# Designing a minibinder for a bacterial pyridoxal phosphate homeostasis protein

The target was a bacterial pyridoxal phosphate homeostasis protein. Its binding site consisted mostly of loops, with charged, polar and hydrophobic side chains.

Target sequence: MRFVMSIQSNLENLRRRISDAAQRAGRNPADIKLCVVTKTIPVARIQEAIACGVSIIGENRVHEATQKQPALGRSVEWHMIGHLQSRKARQAVELFDMVQSVDSVSTAAALEKRCAEIDRPMRVLIEVNTSHEEQKYGAPPADAERLVRQLGKMGHLRIEGLMTMAPLVSDPELARPCFRELRQTAQRLREQDFPGASFDVLSMGMSNDFEVAVEEGATLLRIGSAVFAK

The starting binder had 81 residues and met the site with two helices.

Starting sequence: VSELRRQFFEFMDEFMDQMEDFLEDLLDIEAELRDPRTSPATRREARRDRARTLRRRDALMRQLREFMEYFYENFRLEEQF

Folding the sequences together gives this model.
Amino acid sequence: MRFVMSIQSNLENLRRRISDAAQRAGRNPADIKLCVVTKTIPVARIQEAIACGVSIIGENRVHEATQKQPALGRSVEWHMIGHLQSRKARQAVELFDMVQSVDSVSTAAALEKRCAEIDRPMRVLIEVNTSHEEQKYGAPPADAERLVRQLGKMGHLRIEGLMTMAPLVSDPELARPCFRELRQTAQRLREQDFPGASFDVLSMGMSNDFEVAVEEGATLLRIGSAVFAK
Amino acid sequence: VSELRRQFFEFMDEFMDQMEDFLEDLLDIEAELRDPRTSPATRREARRDRARTLRRRDALMRQLREFMEYFYENFRLEEQF
């Protein structure tokens, strides 16, 4: 007989693993939030996850969020976690509570323009390329300060922290240097005391490496497959 | 279920997710490049994005090769013990 894991059971197991990793690192598990990645997941399954207490969902693509949001509503936080092209920024402002993937002035300016038009702030994270691979999205760590300063001139964007996408690796310990660099980058930016910005959110860690991310200081995990696996 | 088997499914799930992201990004970029109303500046940005996106595919294929070498080597070791 094949056993099918429920979303509730998956979330309980996931929360236990998060709590264990936090305790090993001397951290309070309550400081770690879960962004459930919903790309390619049918609305009915997302509704099941929300019924199990999921309060933050992440989508990779604007058009998919457009199709899902009428049925799911805004009772949960909607995060844009995929790369956001500046031409889609207008739609993103209307759909999302946070954009985690800001890595350029042009995308930030497009977000700001729409936010100003409707007098609505947008919470953002700066995506940083901690793998140092040019083909990856994210601002180089050396450029993060310049980007933060330029966004600080924009009256409707609220920087809350940083995000990174670690490389896909066979051993999650190989992702640790990327997570550590994001934390260290956030520490340096925090010490500069940029007005109107905070660097408390560290969005890092996915299904295959989130325990390592927790040990390195992650506050927001982006997990999909571990929630929805049958 | 062995830890190695779990690692395989988690890796492959994430790999397939990233391949799907690559394909969708490429389709979006190509649609923008085909649209005659796209501004010259946006068109230049899209061409740079296309080049980066194709390099992401190459990196993903390299990562898959490295994972399969890791998986195969550790699978053989587990069978010996």

All structures and binding effects were computed, and none was checked by experiment. Each variant was built on and compared with the template, the best design up to that point. Mutations always refer to the binder.

## E10R, D21R, E24R and D28A

In helix 1, E10 grazed target N208, while D21, E24 and D28 formed salt bridges with target K39, R61 and K88, respectively. Replacing these acids was predicted to impair binding, and no reliable complex emerged. Arginines facing a basic patch probably introduced repulsion.

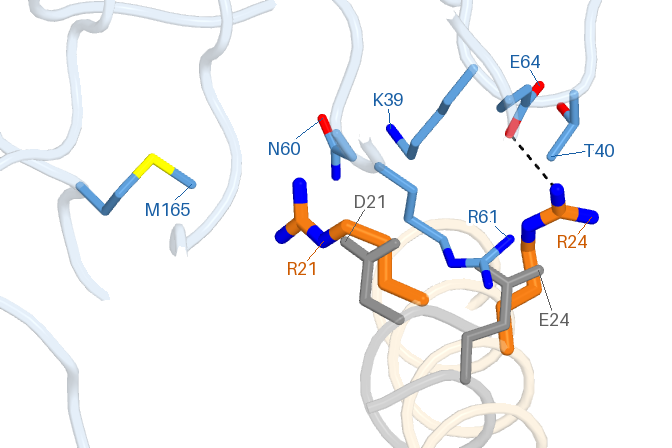
D21R and E24R near target K39, N60 and R61, with old side chains gray, new ones orange and target residues blue. Dashes in these pictures mark polar contacts in a single prediction; the text counts only contacts that most of the models share.

## R62V, Q63N and Y70F

In helix 2, R62 had no persistent partner, Q63 rested against target L168, and Y70 against target S170. Predicted binding was essentially unchanged. N63 hydrogen-bonded to the L168 backbone and F70 kept the S170 contact, suggesting that the tyrosine hydroxyl was dispensable.

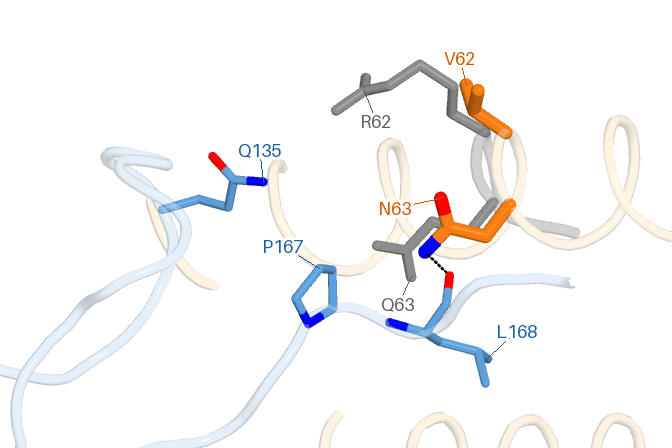
Q63N and R62V with target Q135, P167 and L168.

## D28K, A59E and Y70N

D28 paired with target K88, A59 sat against target Q135, and Y70 covered target S170. The variant was a poorer predicted binder, with no dependable placement. Charge reversal beside K88, crowding at Q135 or loss of the aromatic ring could each have contributed.

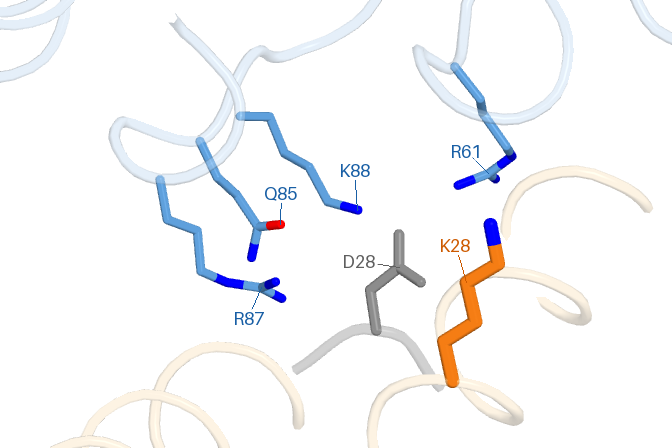
D28K near target R61, R87 and K88.

## Q18R and D49N

Q18 in helix 1 brushed target L168, and D49 in helix 2 brushed target Q85. The mutations left predicted binding about the same. R18 contacted L168 and hydrogen-bonded to the target A166 backbone, but approached target K136, whose like charge may have offset those gains. N49 had no lasting partner.

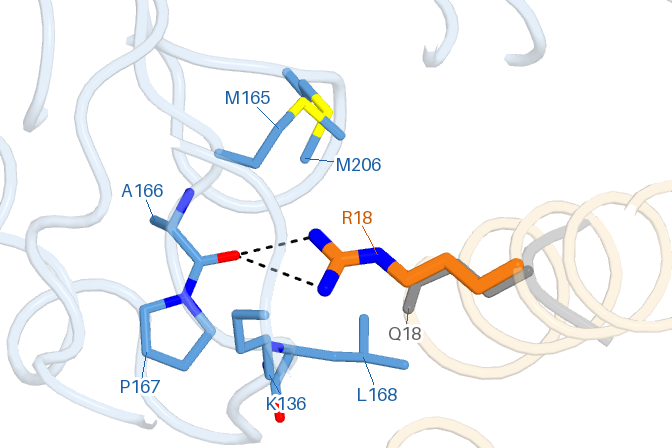
Q18R among target K136, A166 and L168.

## E14T, E24D and Q63N

E14 and Q63 both lay against target L168, and E24 bridged to target R61. Little change in affinity was expected from this set. T14 touched both L168 and target N208, and N63 again bonded to the L168 backbone. D24 stayed against R61 without the salt bridge, which hinted that this pairing was not essential.

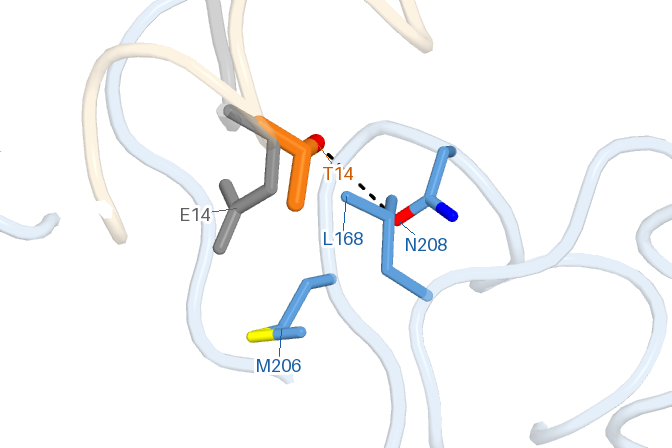
E14T beside target L168, M206 and N208.

## T53F and R55D

In helix 2, T53 skimmed target Y137, while R55 paired with target E134 and leaned on Q135. Predicted binding was weaker, and the binder's position became uncertain. An aspartate could have repelled E134, although the bulky phenylalanine may also have fitted badly.

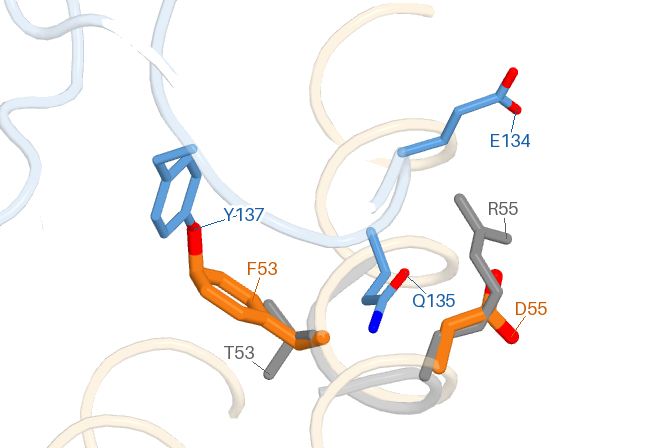
R55D and T53F by target E134, Q135 and Y137.

## E20P, E24H, E32A and E45R

E24 and E32 formed salt bridges with target R61 and R87. E20 only grazed target T40, as E45 did target S86 and S106. Together the mutations were expected to reduce affinity and gave no trustworthy complex. Proline probably disturbed helix 1, and the loss of acids may have compounded this.

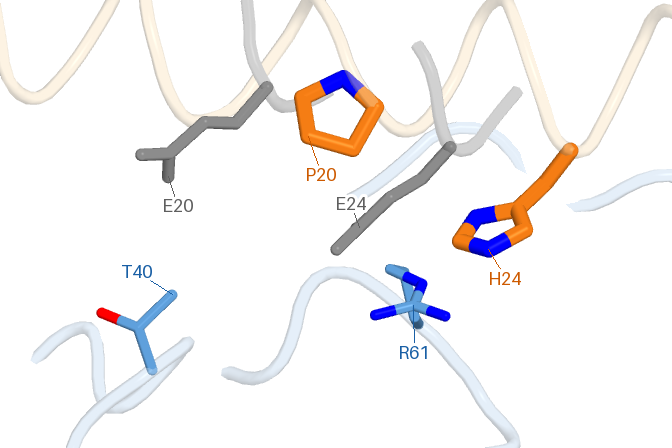
E24H and E20P near target T40 and R61.

## E10D and D28S

E10 lightly touched target S207 and N208, and D28 paired with target K88. This variant was predicted to bind about as well as the template. D10 remained peripheral, and S28 only brushed target R87 and K88. The K88 bridge therefore seemed expendable, and its loss alone was unlikely to explain the earlier setbacks.

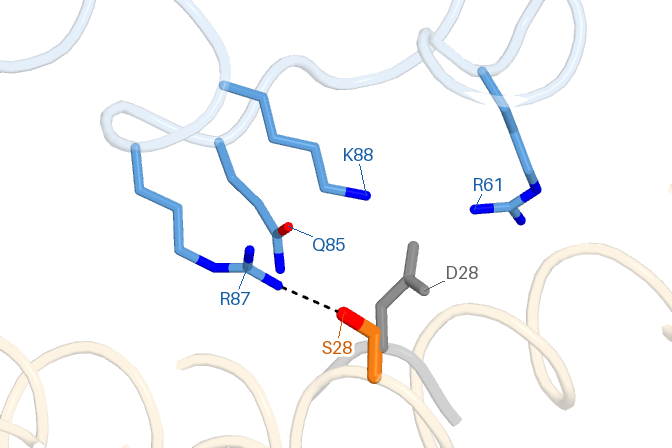
D28S with target R61, R87 and K88.

## F11P, E24D and D28N

F11 lay against target L168, while E24 and D28 bridged to target R61 and K88. The result was a poorer predicted binder that could not be placed reliably. E24D and a neutral residue 28 had each been tolerated, so the likeliest cause was the proline, which removed a hydrophobic side chain and could distort the helix.

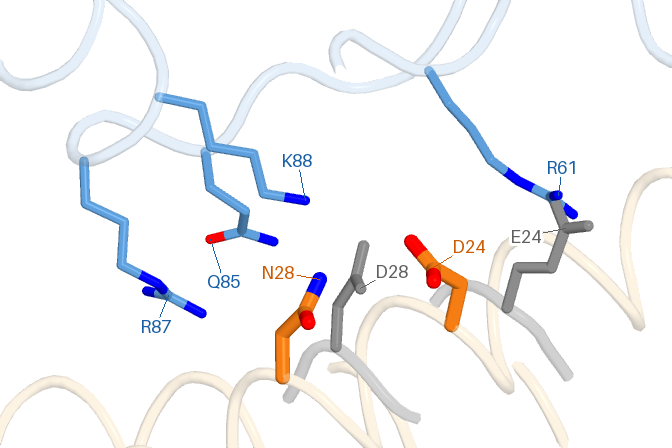
D28N and E24D near target R61, R87 and K88.

## E10G and E24G

E10 sat at the margin near target N208, and E24 rested on target R61 in a salt bridge. Predicted binding was far stronger, and this variant became the template. The G10 backbone hydrogen-bonded to N208, while G24 made only slight contact with R61. Removing the side chains may have let helix 1 settle closer, despite glycine's usual cost to helix stability. Neither mutation was tested alone.

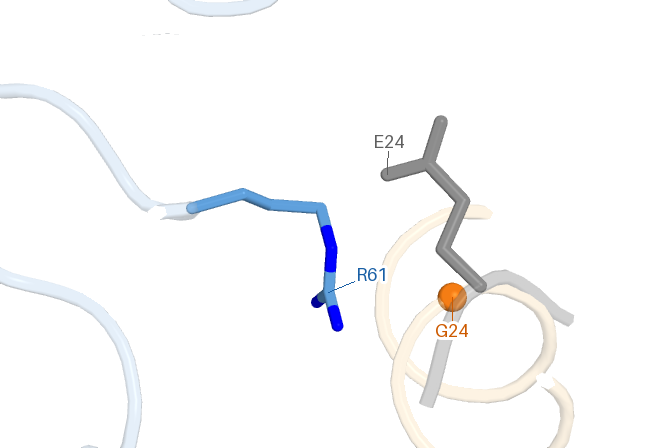
E24G beside target R61.

## E20D and G24D

E20 skimmed target K39 and T40, and G24 skimmed target R61. The two aspartates were predicted to impair binding. D20 had no stable contact, and D24 lay against R61 with a backbone hydrogen bond, but binder D21 lost its bond to target N60. Restoring a side chain at 24 may have displaced the helix, though E20D could also have mattered.

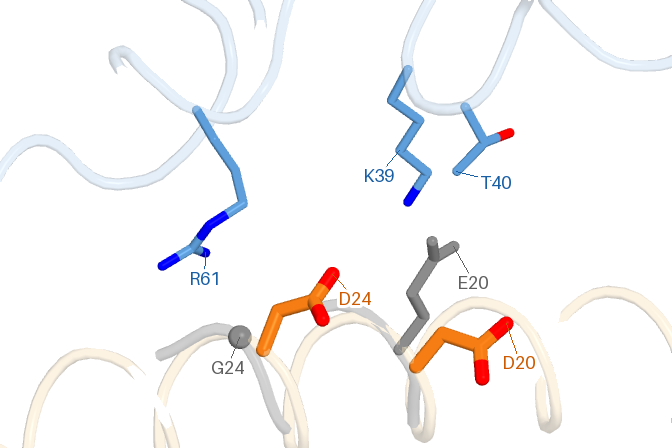
G24D and E20D with target K39, T40 and R61.

## F15I, E32L and R56H

F15 contacted target L168, and E32 paired with target R87. R56 lay across target Q135 and Y137, hydrogen-bonding to the latter. Predicted binding was much weaker, with no credible arrangement of the complex. Each mutation altered an established contact, so the loss could not be assigned to any one.

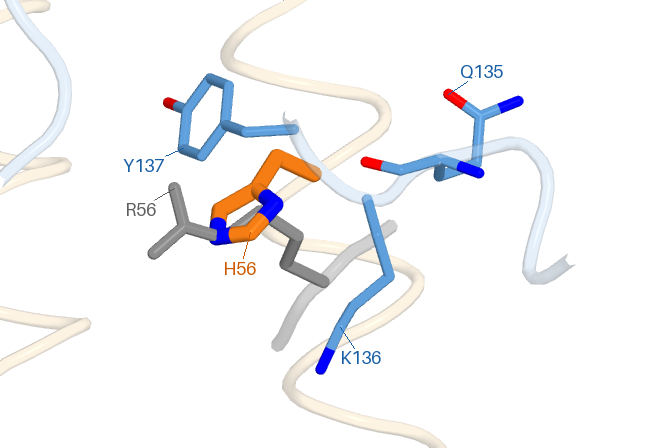
R56H by target Q135, K136 and Y137.

## Q7N, D25L, R56K and Q63R

Q7 touched target S170, and Q63 touched target L168. D25 bridged to target R61, and both D25 and R56 hydrogen-bonded to target Y137. These mutations were expected to enhance affinity and were carried forward.

N7 kept the S170 contact, while L25 and binder F22 settled against Y137. K56 still lay across target Q135 and Y137 and bonded to the backbone of target E134 and K136. R63 paired with target E133 and bonded to the L168 backbone. Binder D49 gained a bridge to target R87, while the bridges from D28 to target K88 and from R55 to E134 disappeared. A hydrophobic cover for Y137 and basic groups suited to the loop's carbonyls and acid plausibly outweighed those losses.

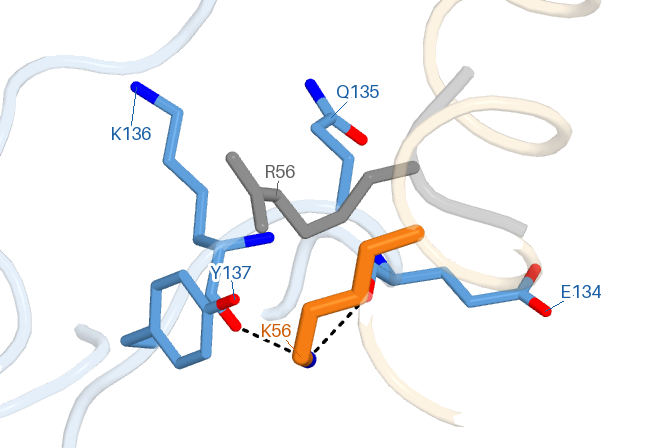
R56K against target E134, Q135, K136 and Y137.

## E14S, Q18E and F67V

E14 rested on target L168, Q18 grazed target Q135, K136 and L168, and F67 grazed target S170. The variant was a better predicted binder and replaced the template. S14 hydrogen-bonded to target N208, as did the backbone of binder G10. E18 formed a salt bridge with K136, where arginine had earlier met a like charge. V67 fitted against S170, although binder N7 lost contact there. Complementary charge and smaller side chains may have shared the benefit.

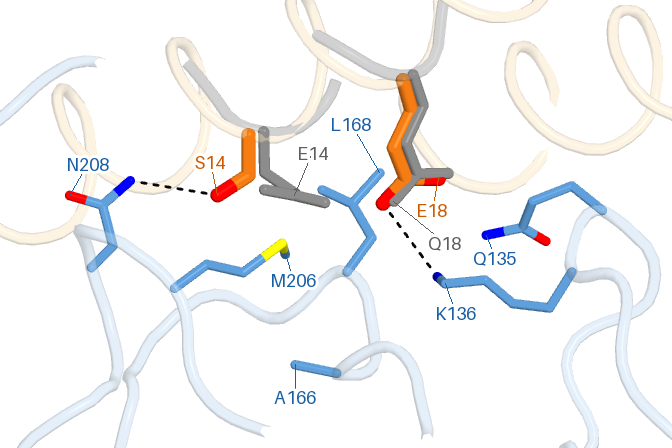
Q18E and E14S near target K136, L168 and N208.

## L27E, I29S and Q80A

L27 brushed target R61, I29 brushed target Q85 and R87, and Q80 had no regular partner. Predicted binding hardly moved, so the template was retained. E27 gained a salt bridge with R61, while S29 stayed marginal and A80 unengaged. The contacts did not explain why the added bridge brought no gain.

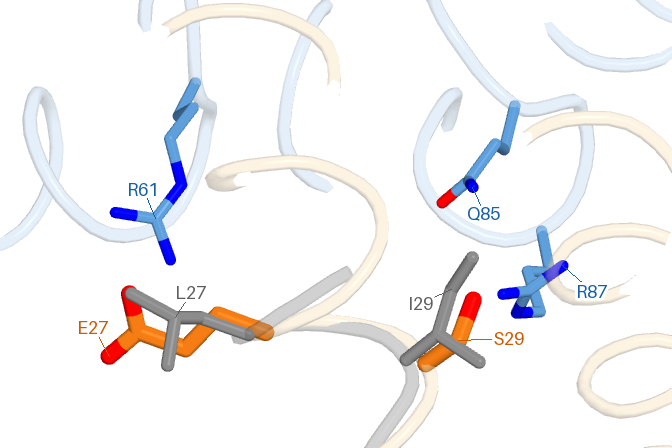
I29S and L27E with target R61, Q85 and R87.

## The resulting design and the target's preferences

The best design carried Q7N, E10G, E14S, Q18E, E24G, D25L, R56K, Q63R and F67V. It was a far better predicted binder than the start, with a confidently modeled interface.

Final sequence: VSELRRNFFGFMDSFMDEMEDFLGLLLDIEAELRDPRTSPATRREARRDRARTLRKRDALMRRLREVMEYFYENFRLEEQF

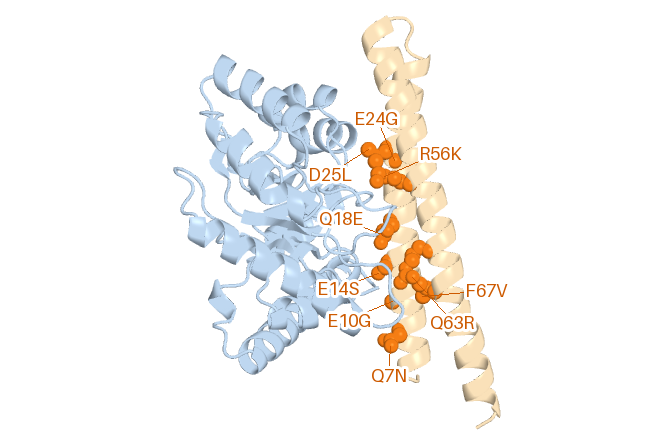
The final complex, with the target pale blue, the binder pale orange and side chains that differ from the start as orange spheres.

The predictions favored small residues where helix 1 passed the target: glycine at 10 and serine at 14 by N208, and glycine at 24 by R61. Acids suited the target's basic groups, with binder D17 and D21 at K39, E18 at K136, D28 at R61, and E32 and D49 at R87. Helix 2 favored basic residues toward the target's E133–Y137 loop, with K56 reaching its backbone, R62 at E134 and R63 at E133. Hydrophobic contacts came from binder F11 and F15 on target L168, F22 and L25 on Y137, and V67, Y70 and F71 on S170.

Because mutations came in groups, these preferences remained inferences. The predictions argued against prolines in helix 1, basic residues facing target K39, R61 and K88, an acid facing E134, and restoring a side chain at binder position 24. An extra salt bridge did not by itself ensure stronger predicted binding.